User: What surface of the target, a thioredoxin from Leptolyngbyaceae, does this 75-residue minibinder cover?

Target: MQSAIDHKDFQQEVLQSAIPVVVHFWAPWCGLCRMIEPHLNSLAHEFGTGLKLVGINADDNLHLASNYQIRDLPTVLIFEQGKLLRRIDQLHRKEELPRLLKDALQPLAVES

Starting binder: NEEEENEVFSEEQVEEILKELRELLKKYINSKDPYKRFLVRNILMILKKYKFIEDPEDKRLAMKLAKKVIKELKQ

A model of the two together, with the target as the first chain:
């Protein structure tokens, strides 16, 4: 399930998570970010238990966003056991997201 | 800070913010500090996208980020 966190919680909620974490970097003025959020929620639920979805407002977390070199929004990062496994960015249309997420998440579903 | 979250920007204030962003871009474009380089990328994003924003609230929020980036670079 998606929860909104800030940089103070990132260590505990993402890097120290026992289950894989999908991290969505967004900003309030990013229209595409708003359009993809329901798709992220739906896919995370459909993909099964043991996957955590986390939202991060990049405008309120400039240092964290800098640490992960967030260059455009939305950006989706996939972590497993504290390691960054996949980065999805350069989205131009919401229709691109389901396929990219499915491809990025498929290795995690096999391991379940 | 409630005043910062609800701040509204006149056309004159927007133009001044955009002018300052362009000046800071020139000043920091070649910075070797990773955080300042990231902030410059935020300036580029704002300058590139602002004119295409149609939603007035999104325009306000973009200017709110712009002021935050200006503050971070001046510290």

Reply: It covers the target's loop residues Pro28 and Trp29, nearby Arg34, a helical stretch from Asp59 to Ser66, and Arg71 in the following loop. The binder meets them mainly with its second and third helices. All structures and binding outcomes here are computed predictions rather than measurements.

User: In the first round, do Pro34→Phe and Arg41→Gln together make a better or a worse binder?

Reply: A far worse one, by prediction. Binder Pro34 originally grazes target Ser66, and binder Arg41 rests against target Arg71. The variant cannot be placed reliably on the target, and neither change can be blamed alone. The starting design remains the baseline, the best so far, on which each round builds.

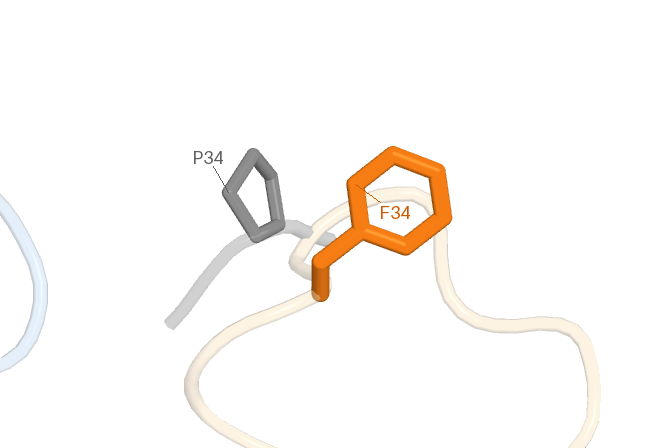
Pro34→Phe is overlaid on the earlier pose, old side chain gray and new orange, with no target residue (blue in these close-ups) near enough to draw. In every panel, a dashed line is a polar contact in that particular model; the discussion ignores those that don't recur across predictions.

User: Does Phe38→Met with Leu61→Phe outperform the baseline?

Reply: No, it is predicted to underperform badly. Binder Phe38 sits against target Leu62, Ala65 and Ser66, while binder Leu61 meets target Pro28 and Trp29. Both patches are altered at once, and no dependable pose emerges to show which suffers.

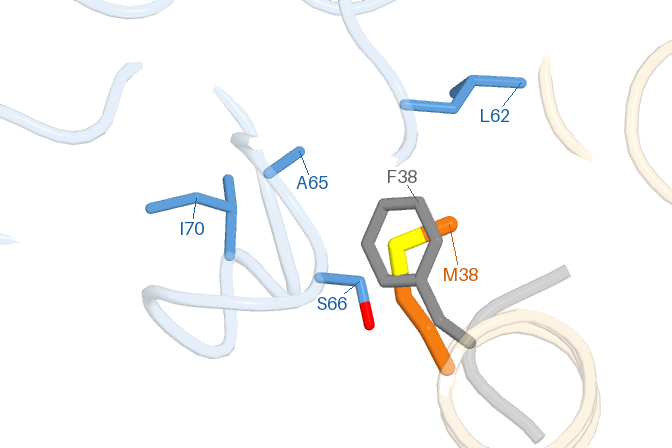
Phe38→Met is shown with target Leu62, Ala65, Ser66 and Ile70.

User: True or false: with Phe38→Val, the binder no longer binds as well as the baseline.

Reply: True, it is expected to bind far less well, and its placement becomes uncertain. Valine is probably too short to cover the target helix as the phenylalanine ring does.

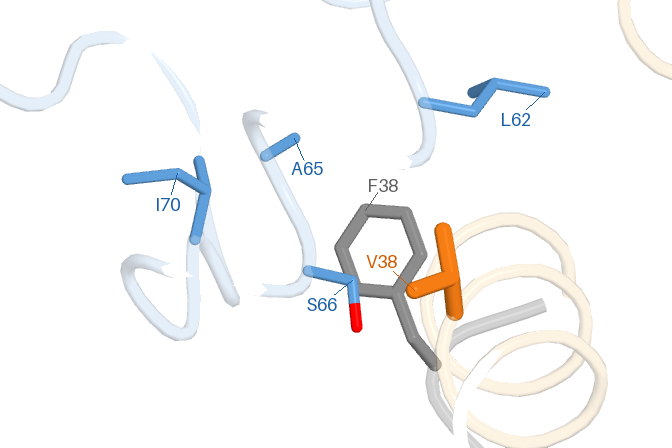
Phe38→Val appears beside target Leu62, Ala65, Ser66 and Ile70.

User: Which binds more tightly, the Arg41→Tyr variant or the baseline?

Reply: Neither; they look equivalent in the predictions, so arginine stays. Both side chains reach from helix 2 to lie against target Arg71, and removing the positive charge brings no evident benefit.

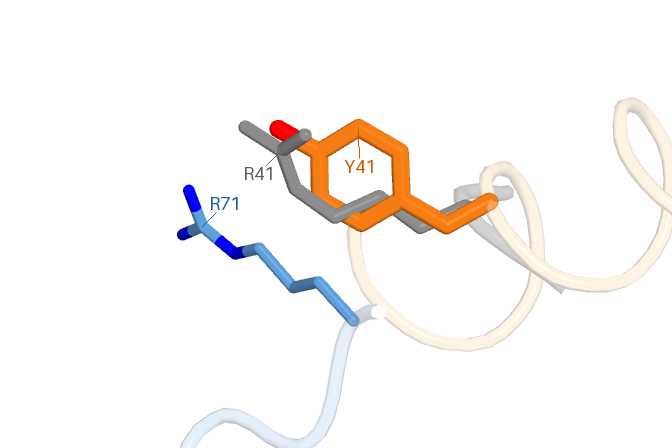
Arg41→Tyr is drawn with target Arg71.

User: Is Tyr35→Thr an upgrade or a downgrade?

Reply: A large predicted downgrade. Tyrosine on helix 2 spans target Leu62, His63 and Ser66, whereas threonine yields no trustworthy complex. The small side chain likely cannot replace the ring's broad face.

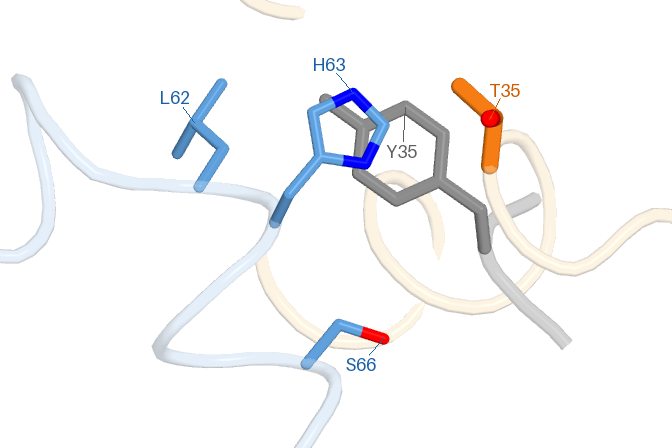
Tyr35→Thr is shown with target Leu62, His63 and Ser66.

User: True or false: Lys49→Ser would boost affinity.

Reply: False; predicted affinity goes down. This helix 2 position only brushes target Trp29 with either residue, so the contacts do not explain the loss.

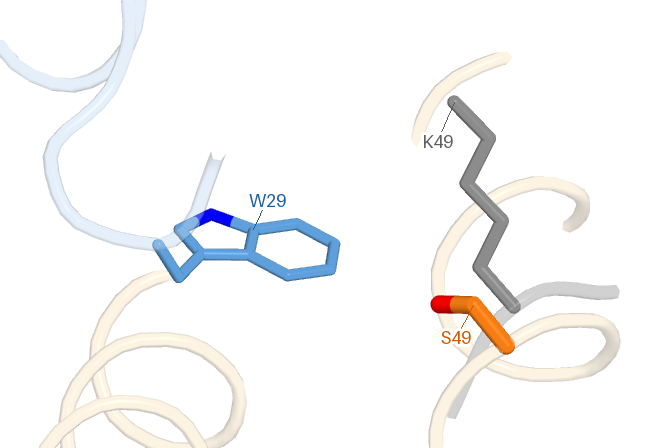
Lys49→Ser appears with target Trp29.

User: Could you assess whether Leu61→Val makes the binder better or worse?

Reply: Worse, as modelled. From helix 3, leucine touches target Pro28 and Trp29, but the shorter valine reaches only Pro28. Losing the tryptophan contact may contribute.

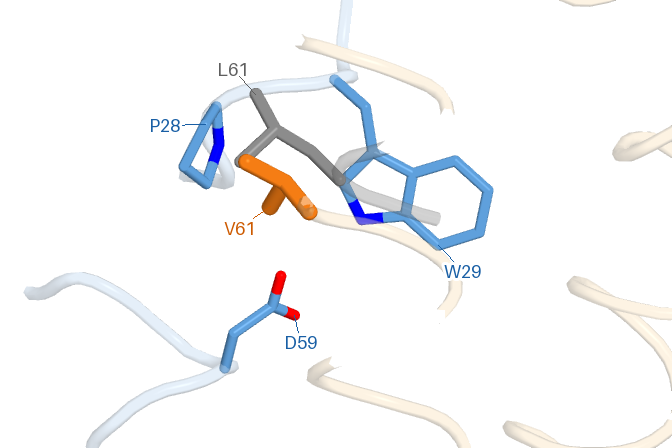
Leu61→Val is drawn with target Pro28, Trp29 and Asp59.

User: Does Leu61→Ile with Leu65→Asp outperform the baseline?

Reply: No, it is computed to fall far short, with no reliable pose. Binder Leu61 and Leu65 both lie against target Trp29 in the baseline, and Leu65 also meets target Asp59. An aspartate there might be repelled, but this round cannot separate the changes.

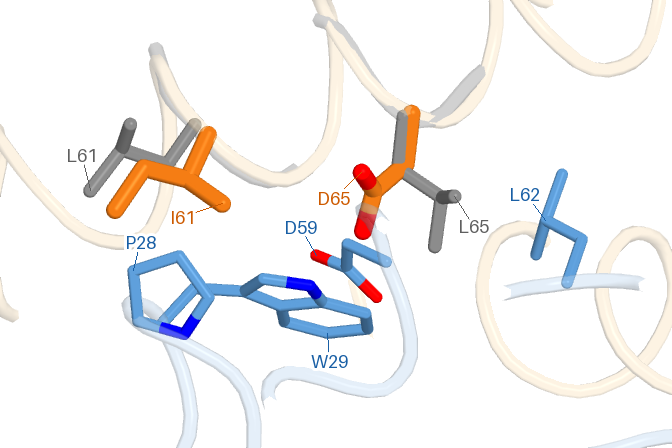
Leu65→Asp and Leu61→Ile are overlaid on the earlier pose, with target Pro28, Trp29, Asp59 and Leu62.

User: True or false: with Leu61→Ile alone, the binder no longer matches the baseline.

Reply: True, predicted binding is far weaker. Leucine's fit against target Pro28 and Trp29 gives way to an uncertain placement. Isoleucine is just as large but, like valine, branches next to the backbone, which may suit this helical site poorly.

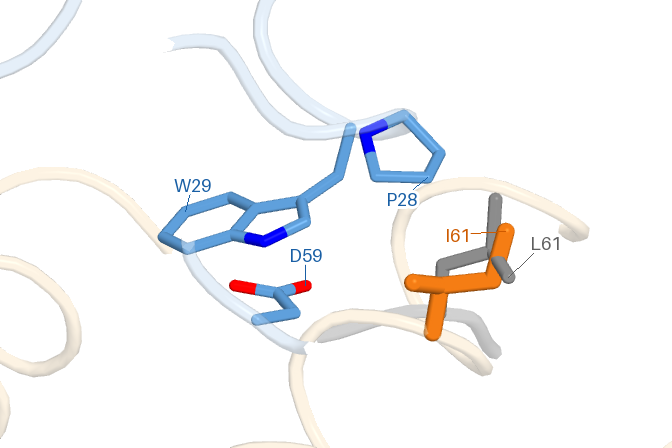
Leu61→Ile is shown with target Pro28, Trp29 and Asp59.

User: Compare Leu61→Glu with the baseline: which binds more tightly?

Reply: The Leu61→Glu variant, by a wide predicted margin, and it becomes the baseline. Glutamate touches target Pro28 and Trp29 just as leucine does, so contacts alone do not explain the gain. Possibly its unbranched stem fits against the rings while its charged tip stays in water.

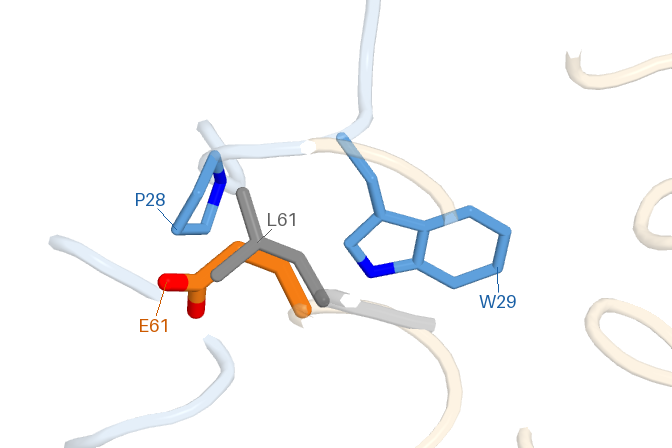
Leu61→Glu appears beside target Pro28 and Trp29.

User: Is Asn42→Gln with Ile53→Leu an upgrade or a downgrade?

Reply: A predicted upgrade, and both changes carry forward. Binder position 42, on helix 2, makes no lasting target contact either way, while loop position 53 lies against target Trp29 before and after. The contacts offer no explanation, and neither change earns the credit alone.

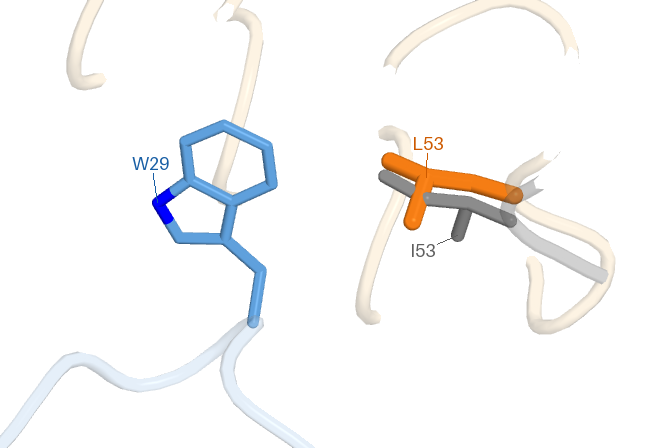
Ile53→Leu is drawn with target Trp29.

User: True or false: Pro34→Ala with Lys68→Asp would raise affinity.

Reply: False; computed affinity drops. Binder position 34 skims target Ser66 either way. Lys68, on binder helix 3, forms a hydrogen bond to the backbone of target Asp59 and a salt bridge with target Asp60, and aspartate keeps neither. That is a plausible cause, though the pairing leaves it unproven.

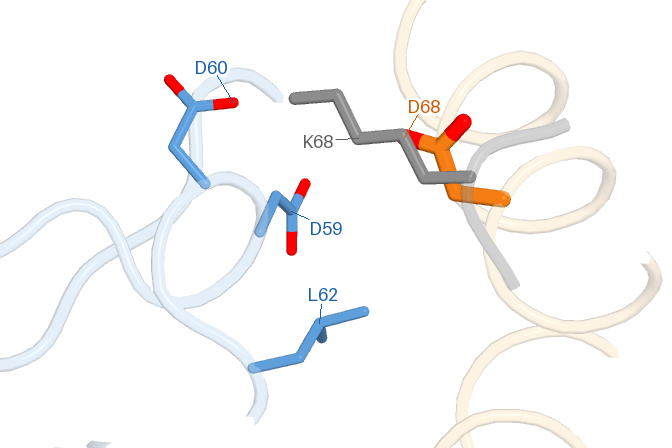
Lys68→Asp is shown with target Asp59, Asp60 and Leu62.

User: Does Pro34→Ser turn this into a better or a worse binder?

Reply: Neither; it is predicted to stay comparable, and proline is retained. Both residues only graze target Ser66, suggesting that this position contributes little directly.

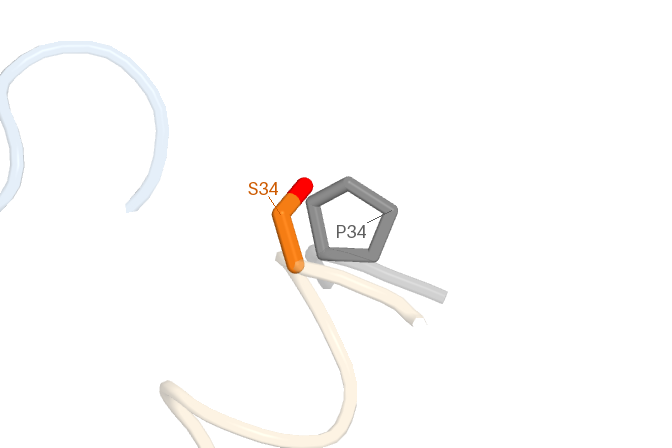
Pro34→Ser appears with no target residue close enough to draw.

User: Does the Tyr35→Gln variant outperform the baseline?

Reply: No, it underperforms by a large computed margin. Glutamine loses tyrosine's contact with target Leu62 and scarcely reaches target His63 and Ser66. As with threonine, a polar side chain without a ring seems unable to cover this patch.

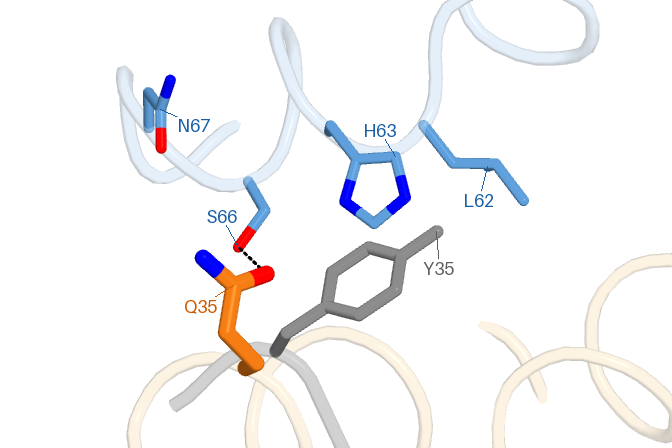
Tyr35→Gln is drawn with target Leu62, His63, Ser66 and Asn67.

User: True or false: with Ala62→Met, the binder no longer binds as well as the baseline.

Reply: False; it is predicted to bind better, and this is the new baseline. Both residues contact target Trp29 from helix 3, but the longer methionine may cover more of the ring. Binder Ile46 and Leu53 lose their contacts with that tryptophan, so the packing around it is redistributed.

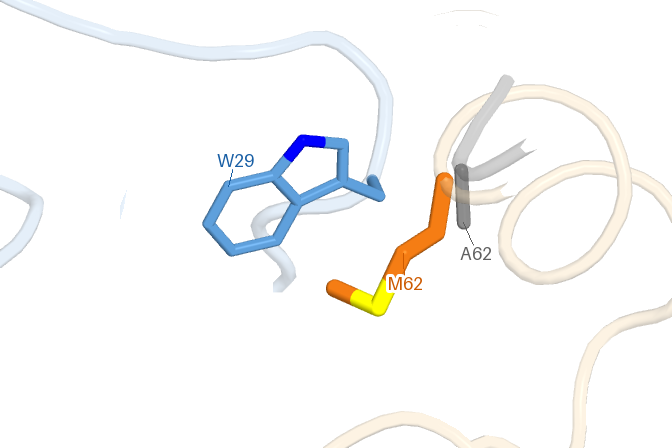
Ala62→Met is shown with target Trp29.

User: Which binds more tightly, the Met62→Leu variant or the baseline?

Reply: Neither; the modelled binding is about equal, so methionine stays. Leucine also lies against target Trp29, and binder Lys49 now settles against that ring too. Either large nonpolar side chain appears to serve.

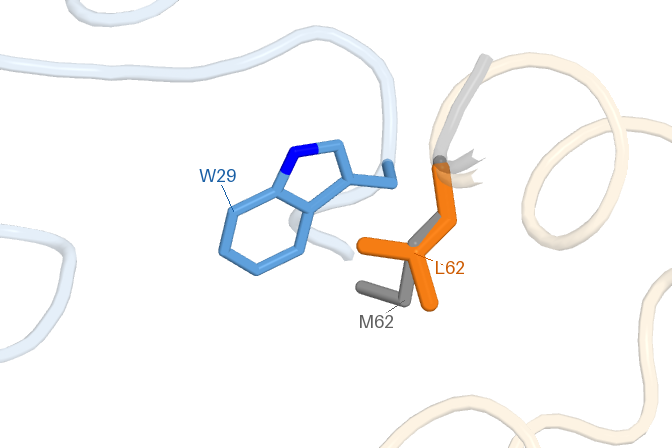
Met62→Leu appears beside target Trp29.

User: Is Leu65→Glu an upgrade or a downgrade?

Reply: A steep predicted downgrade. Leucine contacts target Trp29 and Asp59, whereas glutamate loses the tryptophan and puts its negative charge near that aspartate. Binder Lys68 also loses its hydrogen bond to the target Asp59 backbone. Repulsion and lost packing probably both contribute.

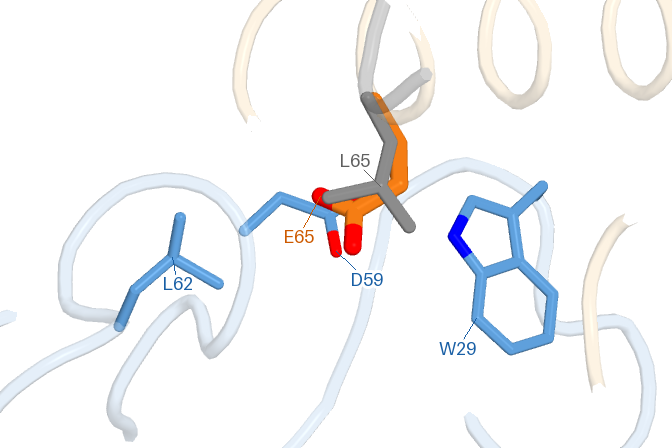
Leu65→Glu is drawn with target Trp29, Asp59 and Leu62.

User: Which design is best overall?

Reply: The one carrying Asn42→Gln, Ile53→Leu, Leu61→Glu and Ala62→Met. It is predicted to bind far better than the start, with a confidently modelled interface.

Final binder: NEEEENEVFSEEQVEEILKELRELLKKYINSKDPYKRFLVRQILMILKKYKFLEDPEDKREMMKLAKKVIKELKQ

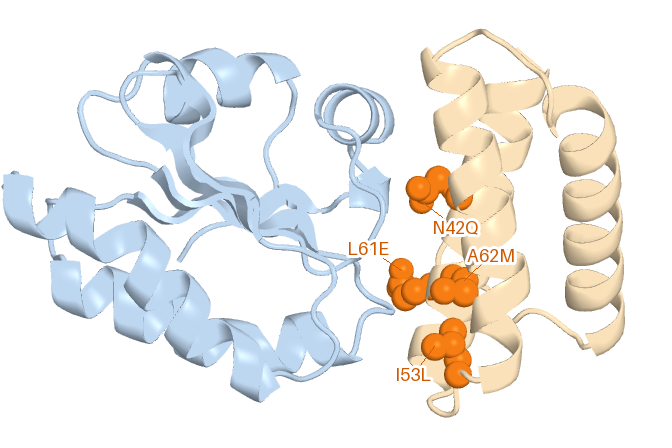
The whole final complex shows the target in pale blue and the binder in pale orange, with side chains that differ from the start as orange spheres.

User: What does this target want from a binder?

Reply: The predictions favor aromatic rings at binder positions 35 and 38, spread over the target helix from Leu62 to Ser66. Smaller replacements there fare very poorly.

Around target Trp29, they favor a large nonpolar side chain, methionine or leucine, at binder position 62, and glutamate at 61, where valine and isoleucine are best avoided. Binder Met45 and Asp58 also touch that ring, and Asp58 forms a salt bridge with target Arg34, though neither position is varied in these rounds.

Beside target Asp59 and Asp60, they favor nonpolar leucine at binder position 65 and probably positive lysine at 68. Acidic residues look unfavorable at both, with the clearer evidence at 65. Charge therefore has to be judged by its neighbors: the same leucine-to-glutamate change brings a large predicted gain at binder position 61 and a large predicted loss one helical turn away.